The target was the small subunit of ribulose bisphosphate carboxylase from Pseudomonadota.

Target sequence: MLDIQDYPGPAPKRFEALSYLPQLSDDEIRKQIAYCAEQGWDCVIEHTEPENANTDYWYMWKLPLFGQRDVDAILAEAELCARQHPEHHVRISANDRYRQVTAFSLVVRRAA

Starting minibinder sequence: NDEIEGELRILLRYYLKIKYRKRPSKRRVENLIRLFREYLSRRGVSDRQRRIARKALRDLERILRRFQ

Co-folded model of the target and the binder:
Amino acid sequence: MLDIQDYPGPAPKRFEALSYLPQLSDDEIRKQIAYCAEQGWDCVIEHTEPENANTDYWYMWKLPLFGQRDVDAILAEAELCARQHPEHHVRISANDRYRQVTAFSLVVRRAA
Amino acid sequence: NDEIEGELRILLRYYLKIKYRKRPSKRRVENLIRLFREYLSRRGVSDRQRRIARKALRDLERILRRFQ
């Protein structure tokens, strides 16, 4: 039977490059999330203290939005996360289920 | 099904980040415990998936006790 040890380790570092981009406009963010949905990637809403933003050590907001392709639904969850944690950055990570990697990451709200 | 299995795989990635960290934060351990409990409350979780999730949850609970 499958055990925990049969699962892949931590996600690759590729997504960290997107964390350094300037704050995108709302329209640009929507285009990026739409692209993730188009690729069939599964989004996770994450948040953390600004001092931990350059790490891979973010809180998971809720269970993954697996199979969610509605950009408005994804962004609504990110907004809820931001409202509950105004002191944290909020990012959306998109996971490629077939390659088992985090293919995309974008901070969509910076801490107030 | 694929959704339930996919959620478990992602949860386990976050669990492994905690497991391999020298000094995991209490708040992050608590957050992940909550999510594994939410996962286990889902309808349609198989016996295999439940066993794996419960094993990770018990390990996280053991880790949390170190903060007493």
């Amino acid at each position: 039977m499958l055990d925990i040890q049969d699962y892949p380790g931590p996600a690759p570092k590729r997504f960290e490059a997107l964390s350094y981009l300037p704050q995108l406009s709302d329209d640009e963010i929507r285009k990026q999330i739409a692209y993730c949905a188009e690729q069939g990637w599964d989004c996770v809403i994450e948040h953390t203290e600004p001092e931990n933003a350059n790490t891979d050590y973010w809180y998971m907001w809720k269970l993954p939005l697996f199979g969610q392709r509605d950009v408005d639904a994804i962004l609504a969850e990110a907004e809820l996360c931001a409202r509950q944690h105004p002191e944290h950055h909020v990012r959306i990570s998109a996971n490629d289920r077939y390659r088992q990697v985090t293919a995309f990451s974008l901070v969509v709200r910076r801490a107030a | 099904n694929d959704e339930i299995e996919g959620e478990l795989r992602i949860l386990l990635r976050y669990y492994l980040k905690i497991k391999y960290r020298k000094r995991p934060s209490k708040r992050r351990v608590e957050n992940l415990i909550r999510l594994f409990r939410e996962y286990l409350s889902r309808r349609g979780v198989s016996d295999r998936q439940r066993r794996i999730a419960r094993k990770a949850l018990r390990d996280l609970e053991r880790i949390l006790r170190r903060f007493q």

All structures and binding outcomes described here were computed, not measured.

## Variant 1

The binder's second helix received R to M at position 28, L to Y at 35 and Y to F at 39. R28 had formed a salt bridge with target E49 and hydrogen bonds to T48 and the Y57 backbone; the other two had touched target L63. Predicted affinity fell sharply, and the starting sequence remained the working design. No reliable pose emerged, leaving the cause unclear.

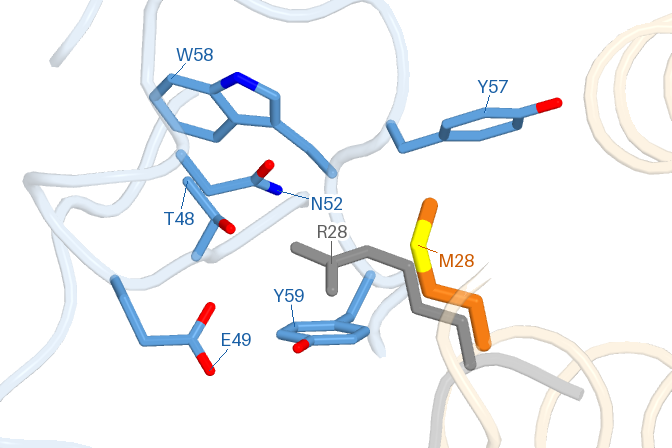
R to M at position 28 near target E49, Y57 and Y59, with the old side chain gray, the new one orange and target residues blue. In every panel, a dashed line is a polar contact in that particular model; the discussion ignores those that don't recur across predictions.

## Variant 2

The swaps were E to D at position 3 and Y to V at 15, residues that had rested on target F66 and I4, respectively. Predicted affinity was lower than the working design's. The binder shifted, D3 hydrogen-bonded through its backbone to target R97, and V15 found no lasting partner. Both side chains were shorter and may have failed to reach their old supports.

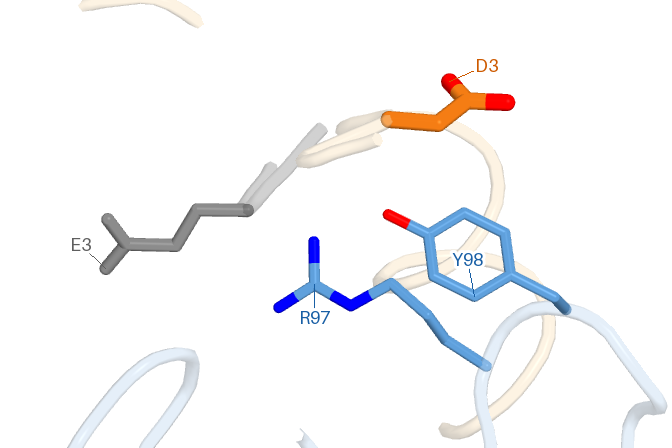
E to D at position 3 near target R97 and Y98, with the old binder laid onto the new pose.

## Variant 3

This variant combined E to Q at position 7, Y to R at 14 and R to Q at 28. E7 had touched target P64, Y14 had hydrogen-bonded to target E46, and R28 had paired with target E49. Of the two designs, the variant was the better predicted binder, and it became the working design.

Q7 hydrogen-bonded to the target's P64 backbone, while R14 formed a salt bridge with E46 and a hydrogen bond to the W58 backbone. Q28 lost the salt bridge but still lay against target Y57 and Y59. An amide can donate hydrogen bonds that a carboxylate cannot, and arginine complements an acid, so the first two swaps plausibly helped, though neither was tested alone.

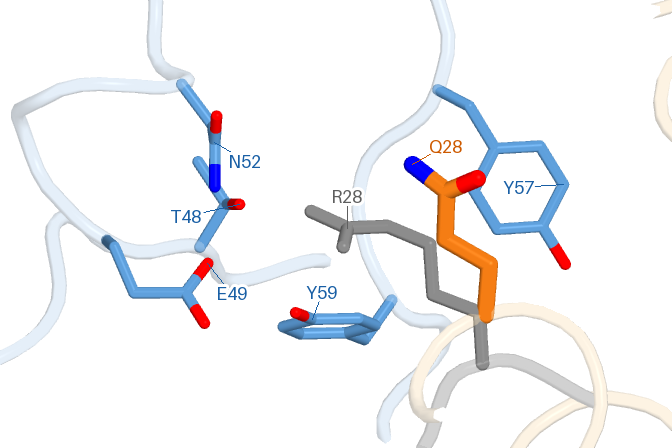
R to Q at position 28 near target E49, Y57 and Y59.

## Variant 4

The swaps were L to I at position 12, N to D at 31 and K to I at 55. On the target, L12 had touched I4 and Y7, N31 had hydrogen-bonded to the M60 backbone, and K55 had paired with D3. Predicted binding trailed far behind that of the working design. The binder docked differently, with both new isoleucines against target L63 and D31 unengaged. Losing two polar anchors may have unseated it.

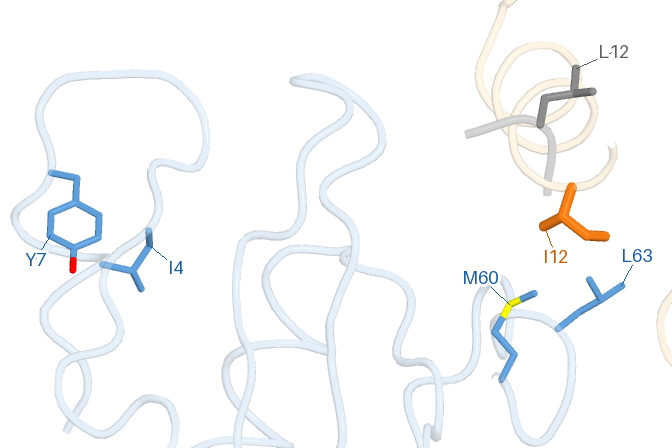
L to I at position 12, with target I4, Y7, M60 and L63.

## Variant 5

The first helix took L to Y at position 12, R to V at 13 and Y to E at 15. L12 and Y15 had covered target I4, and R13 had hydrogen-bonded to the target's Q100 backbone. The modelled hold loosened greatly, with no dependable pose. Bulk and charge beside the nonpolar I4 were possible causes.

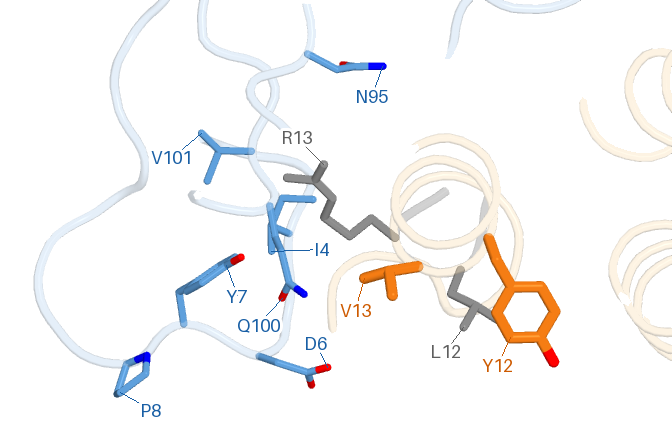
L to Y at position 12 and R to V at 13 near target I4, Y7 and Q100.

## Variant 6

The swaps were R to I at position 13, removing the donor to the target's Q100 backbone, and L to D at 16, which had only grazed target Y7, P8 and G9. The predicted association seemed to hold, and the working design was kept. I13 merely brushed Q100, and D16 made no persistent contact. The arginine's hydrogen bond thus appeared dispensable, although a new one from binder N31 to target Y57 may have compensated.

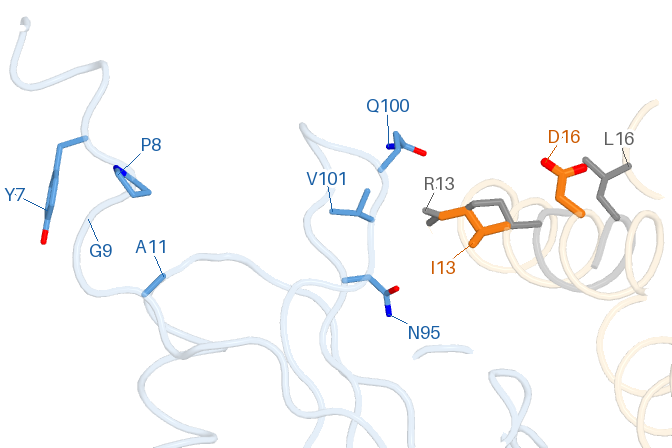
R to I at position 13 and L to D at 16 near target Y7, P8 and Q100.

## Variant 7

Next came L to W at position 8 and R to Q at 9. L8 had skimmed target Y7, and R9 had lain against it. Relative to the working design, predicted affinity was greatly lowered. Q9 hydrogen-bonded to target Q100, but the large W8 found no stable contact. Binder E5 and R48 lost their hydrogen bonds to Y7, and L11 left target M60, suggesting a disturbance beyond the swapped sites.

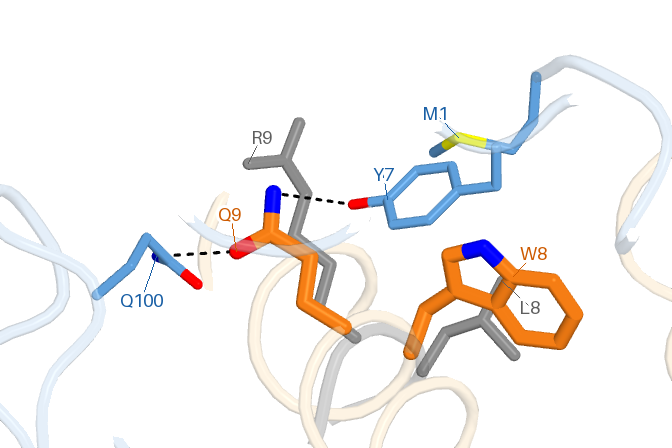
R to Q at position 9 and L to W at 8 near target M1, Y7 and Q100.

## Variant 8

This variant carried Y to I at position 15, over target I4, and N to F at 31, where the amide had touched target Y59 and bonded to the M60 backbone. Its computed affinity was far lower, and its placement was uncertain. Phenylalanine, like aspartate before it, lacked a side-chain hydrogen-bond donor, which may have mattered here.

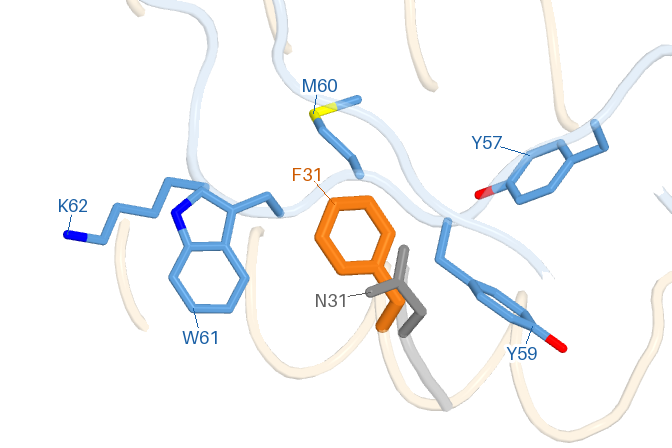
N to F at position 31 near target Y59 and M60, with the variant laid onto the earlier pose.

## Variant 9

The swaps were K to R at position 17, R to L at 48 and K to Q at 55. On the target, these had bonded to the D56 backbone, Y7 and D3, respectively. The working design was the better predicted binder of the two. In a different pose, R17 lost contact, L48 lay against target N95, Q100 and V101, and Q55 bonded to target E46. The third helix had moved onto surface previously held by the first, apparently a poorer match.

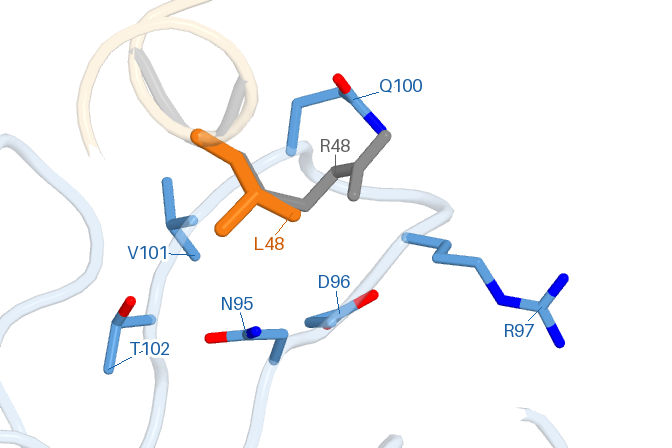
R to L at position 48 near target N95, Q100 and V101, with the old binder laid onto the new pose.

## Variant 10

The swaps were R to F at position 9, R to Q at 13 and N to M at 31, whose old partners were target Y7, Q100, and Y59 and M60, respectively. Modelled binding fell far short of the working design's, and no trustworthy pose was found. Position 31 had again lost its amide, though the other swaps could have contributed.

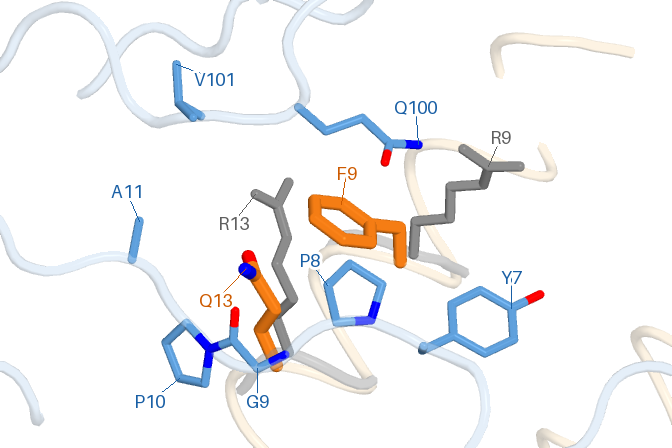
R to Q at position 13 and R to F at 9 near target Y7 and Q100.

## Variant 11

This variant had E to R at position 3, R to K at 13 and Y to K at 15, sites that had met target F66, Q100 and I4, respectively. The predicted hold weakened drastically, leaving no credible pose to explain why. One possibility was that lysine made a poor substitute for an aromatic ring against I4.

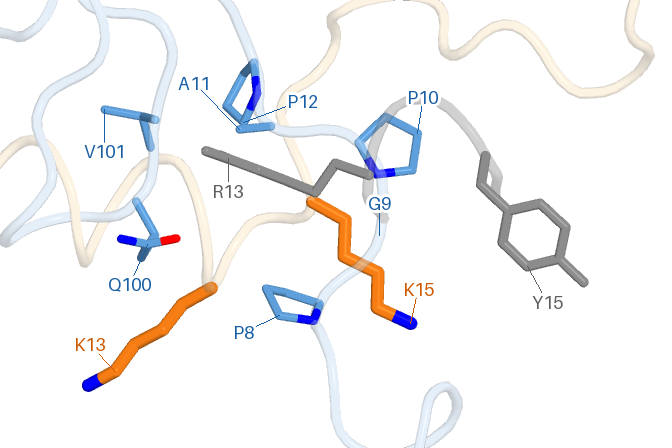
R to K at position 13 and Y to K at 15 near target P8 and Q100, with the variant laid onto the earlier pose.

## Variant 12

The swaps were K to P at position 17, Q to M at 28 and R to K at 34. K17 and R34 had bonded to the target backbone, at D56 and at M60 and W61, while Q28 had rested on target Y57 and Y59. The computed association seemed to deteriorate badly. M28 kept both tyrosine contacts, but the backbone bonds vanished and binder I18 left Y57. Proline may also have distorted the first helix.

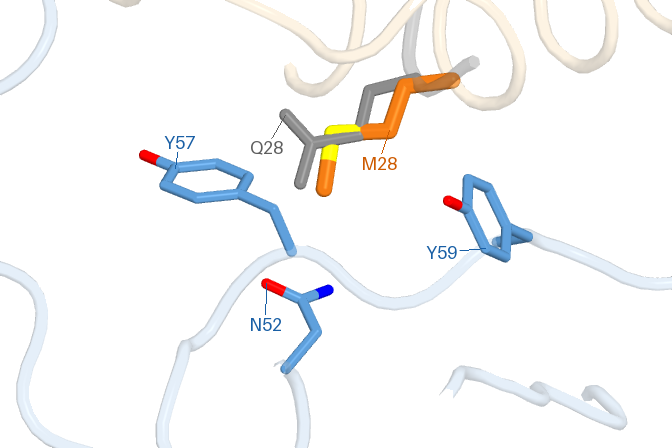
Q to M at position 28 near target N52, Y57 and Y59.

## Variant 13

The swaps were I to Y at position 10, Q to E at 28 and E to Y at 38. On the target, I10 had nestled against P64, F66 and N95, Q28 against Y57 and Y59, and E38 against L63. Predicted affinity dropped steeply, without a well-defined pose. Y10 may have been too large, and E28 may have been repelled by target E49.

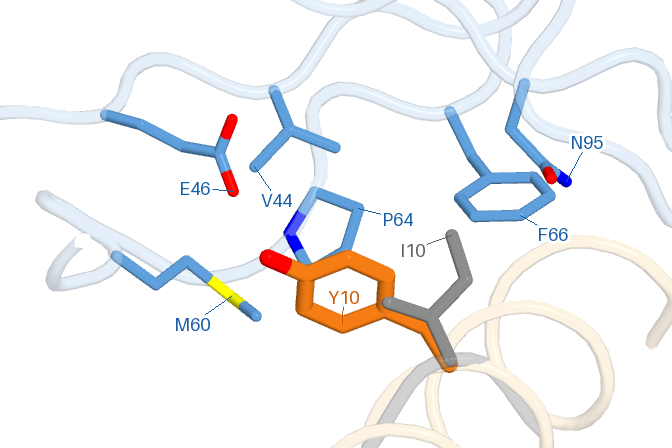
I to Y at position 10 near target P64, F66 and N95, with the variant laid onto the earlier pose.

## Variant 14

This variant combined L to N at position 8, Q to T at 28 and E to D at 38. L8 had lightly touched target Y7, Q28 had lain on target Y57 and Y59, and E38 on target L63. Its modelled affinity was much lower, and it could not be placed reliably. All three replacements favor helices less than the originals, a possible cause.

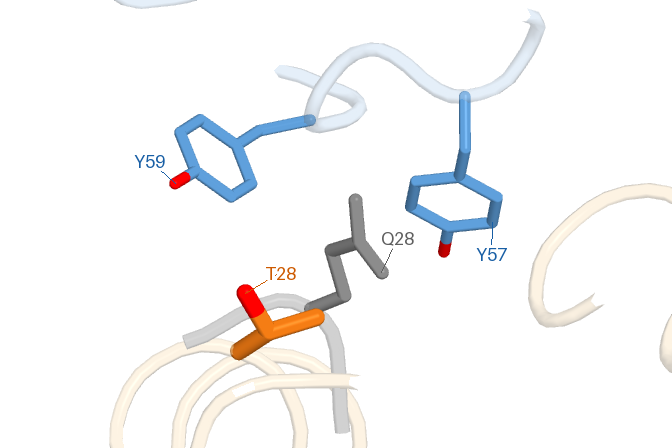
Q to T at position 28 near target Y57 and Y59, with the variant laid onto the earlier pose.

## Variant 15

The swaps were I to R at position 10, beside target P64, F66 and N95, and E to V at 38, beside target L63. The working design was by far the better predicted binder, and the variant had no convincing pose. Together with variant 13, this hinted that position 10 needed a compact nonpolar residue, but position 38 had changed both times.

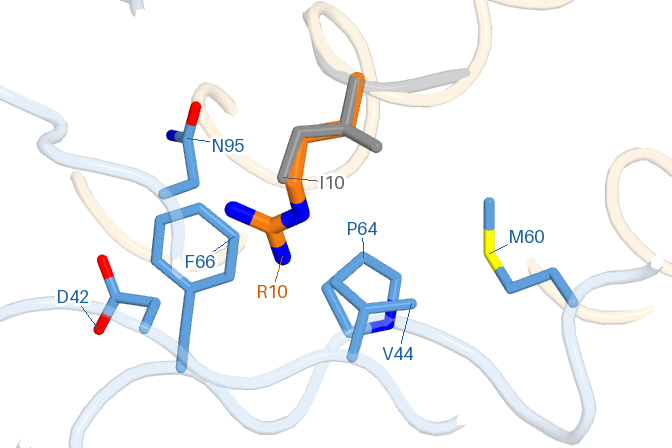
I to R at position 10 near target P64, F66 and N95, with the variant laid onto the earlier pose.

## Variant 16

The swaps were E to T at position 3, next to target F66, and R to Y at 27, which had touched target Y59 and paired with E49. Predicted binding lagged well behind the working design's. The F66 and Y59 contacts survived, but the salt bridge disappeared and binder I18 left target Y57. Removing a positive charge near an acid may have been costly.

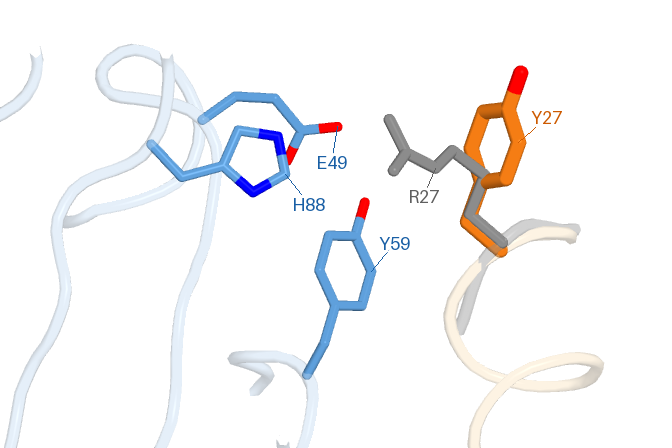
R to Y at position 27 near target E49, Y59 and H88.

## Variant 17

This variant had P to A at position 24, R to K at 27 and L to I at 35. P24, in the binder's loop, had lacked a regular partner; R27 had paired with target E49; and L35 had touched target M60, K62 and L63. The modelled hold tightened, and this became the working design.

A24 settled against target Y57, I35 kept M60 and K62, and binder L11 gained target P64. K27 stayed on target Y59 without the salt bridge, so that bridge was not essential, though the positive charge remained. A more pliable loop and a reshaped side chain at 35 may have improved the fit.

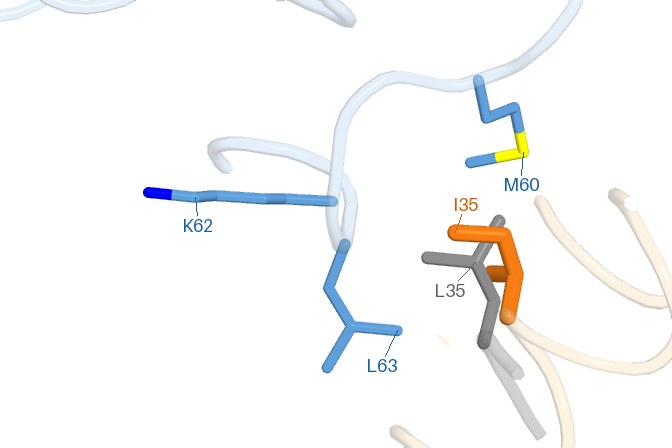
L to I at position 35 near target M60, K62 and L63.

## Variant 18

The swaps were R to K at position 23, which had just grazed target Y57, and I to L at 35, which had rested on target M60 and K62. The predicted association seemed to weaken. K23 behaved much like the arginine, while L35 regained target L63 and binder L11 lost target P64. This reversal suggested that a side chain branching nearer the backbone at 35 let the neighboring helix sit better.

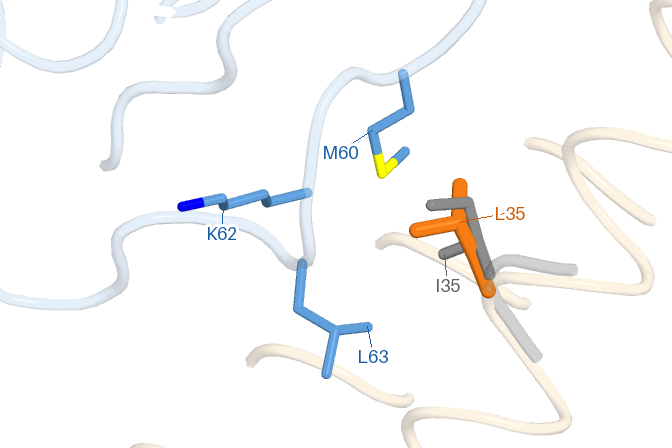
I to L at position 35 near target M60, K62 and L63.

## Variant 19

The swaps were K to G at position 22, at the fringe of target Y57, and I to V at 35, against target M60 and K62. Predicted affinity rose, and both swaps were kept. The G22 backbone hydrogen-bonded to Y57, V35 touched only M60, and binder Q28 gained a hydrogen bond to target T55. Glycine's flexibility and valine's smaller size may both have allowed closer seating.

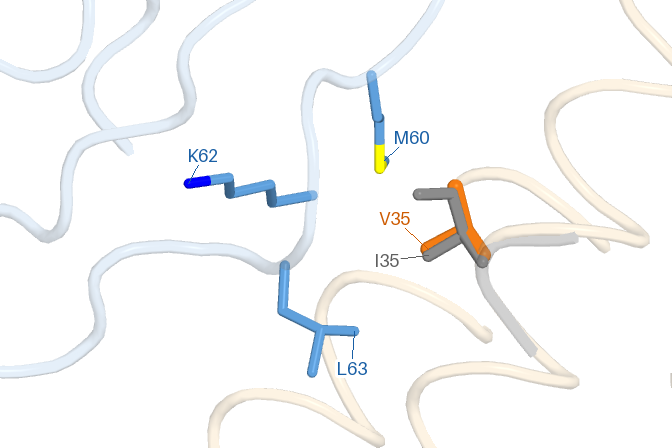
I to V at position 35 near target M60, K62 and L63.

## What the predictions favor

Variant 19, which carried forward the swaps of variants 3 and 17, was the best design overall. It had a confidently modelled interface and far stronger predicted binding than the start.

Final sequence: NDEIEGQLRILLRRYLKIKYRGRASKKQVENLIRVFREYLSRRGVSDRQRRIARKALRDLERILRRFQ

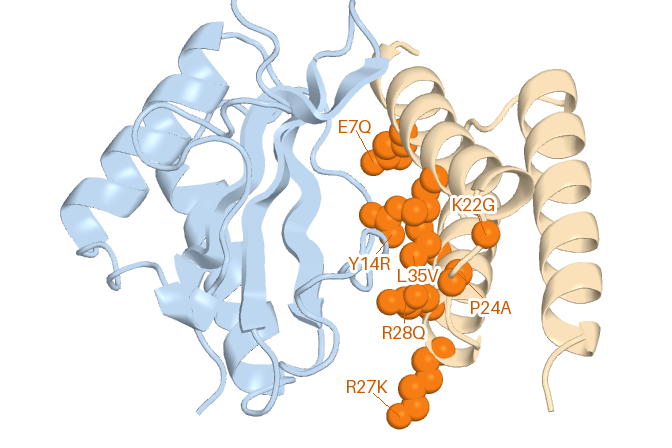
The final complex, with the target pale blue, the binder pale orange and side chains differing from the start as orange spheres.

The predictions favored a binder whose first two helices and connecting loop gripped the target from Y57 to F66. Binder K17, I18, G22, A24, K27 and Q28 surrounded target Y57 and Y59, with small residues preferred in the loop and a positive charge retained at 27. Arginine at 14 matched target E46, while hydrogen-bond donors at 7, 28, 31 and 34 met the target backbone. Aliphatic residues at 10 and 11 suited target P64, and valine or isoleucine at 35 suited target M60. R13 reached target N95 and T102, although an earlier design had tolerated isoleucine there.

The predictions argued against bulky or charged residues at 10, loss of the amide at 31, proline within the first helix, and shortening the side chains at 28 and 38. Replacing Y15 also fared poorly every time, although it was not among the final contacts. Since every variant combined swaps, these preferences remained inferences.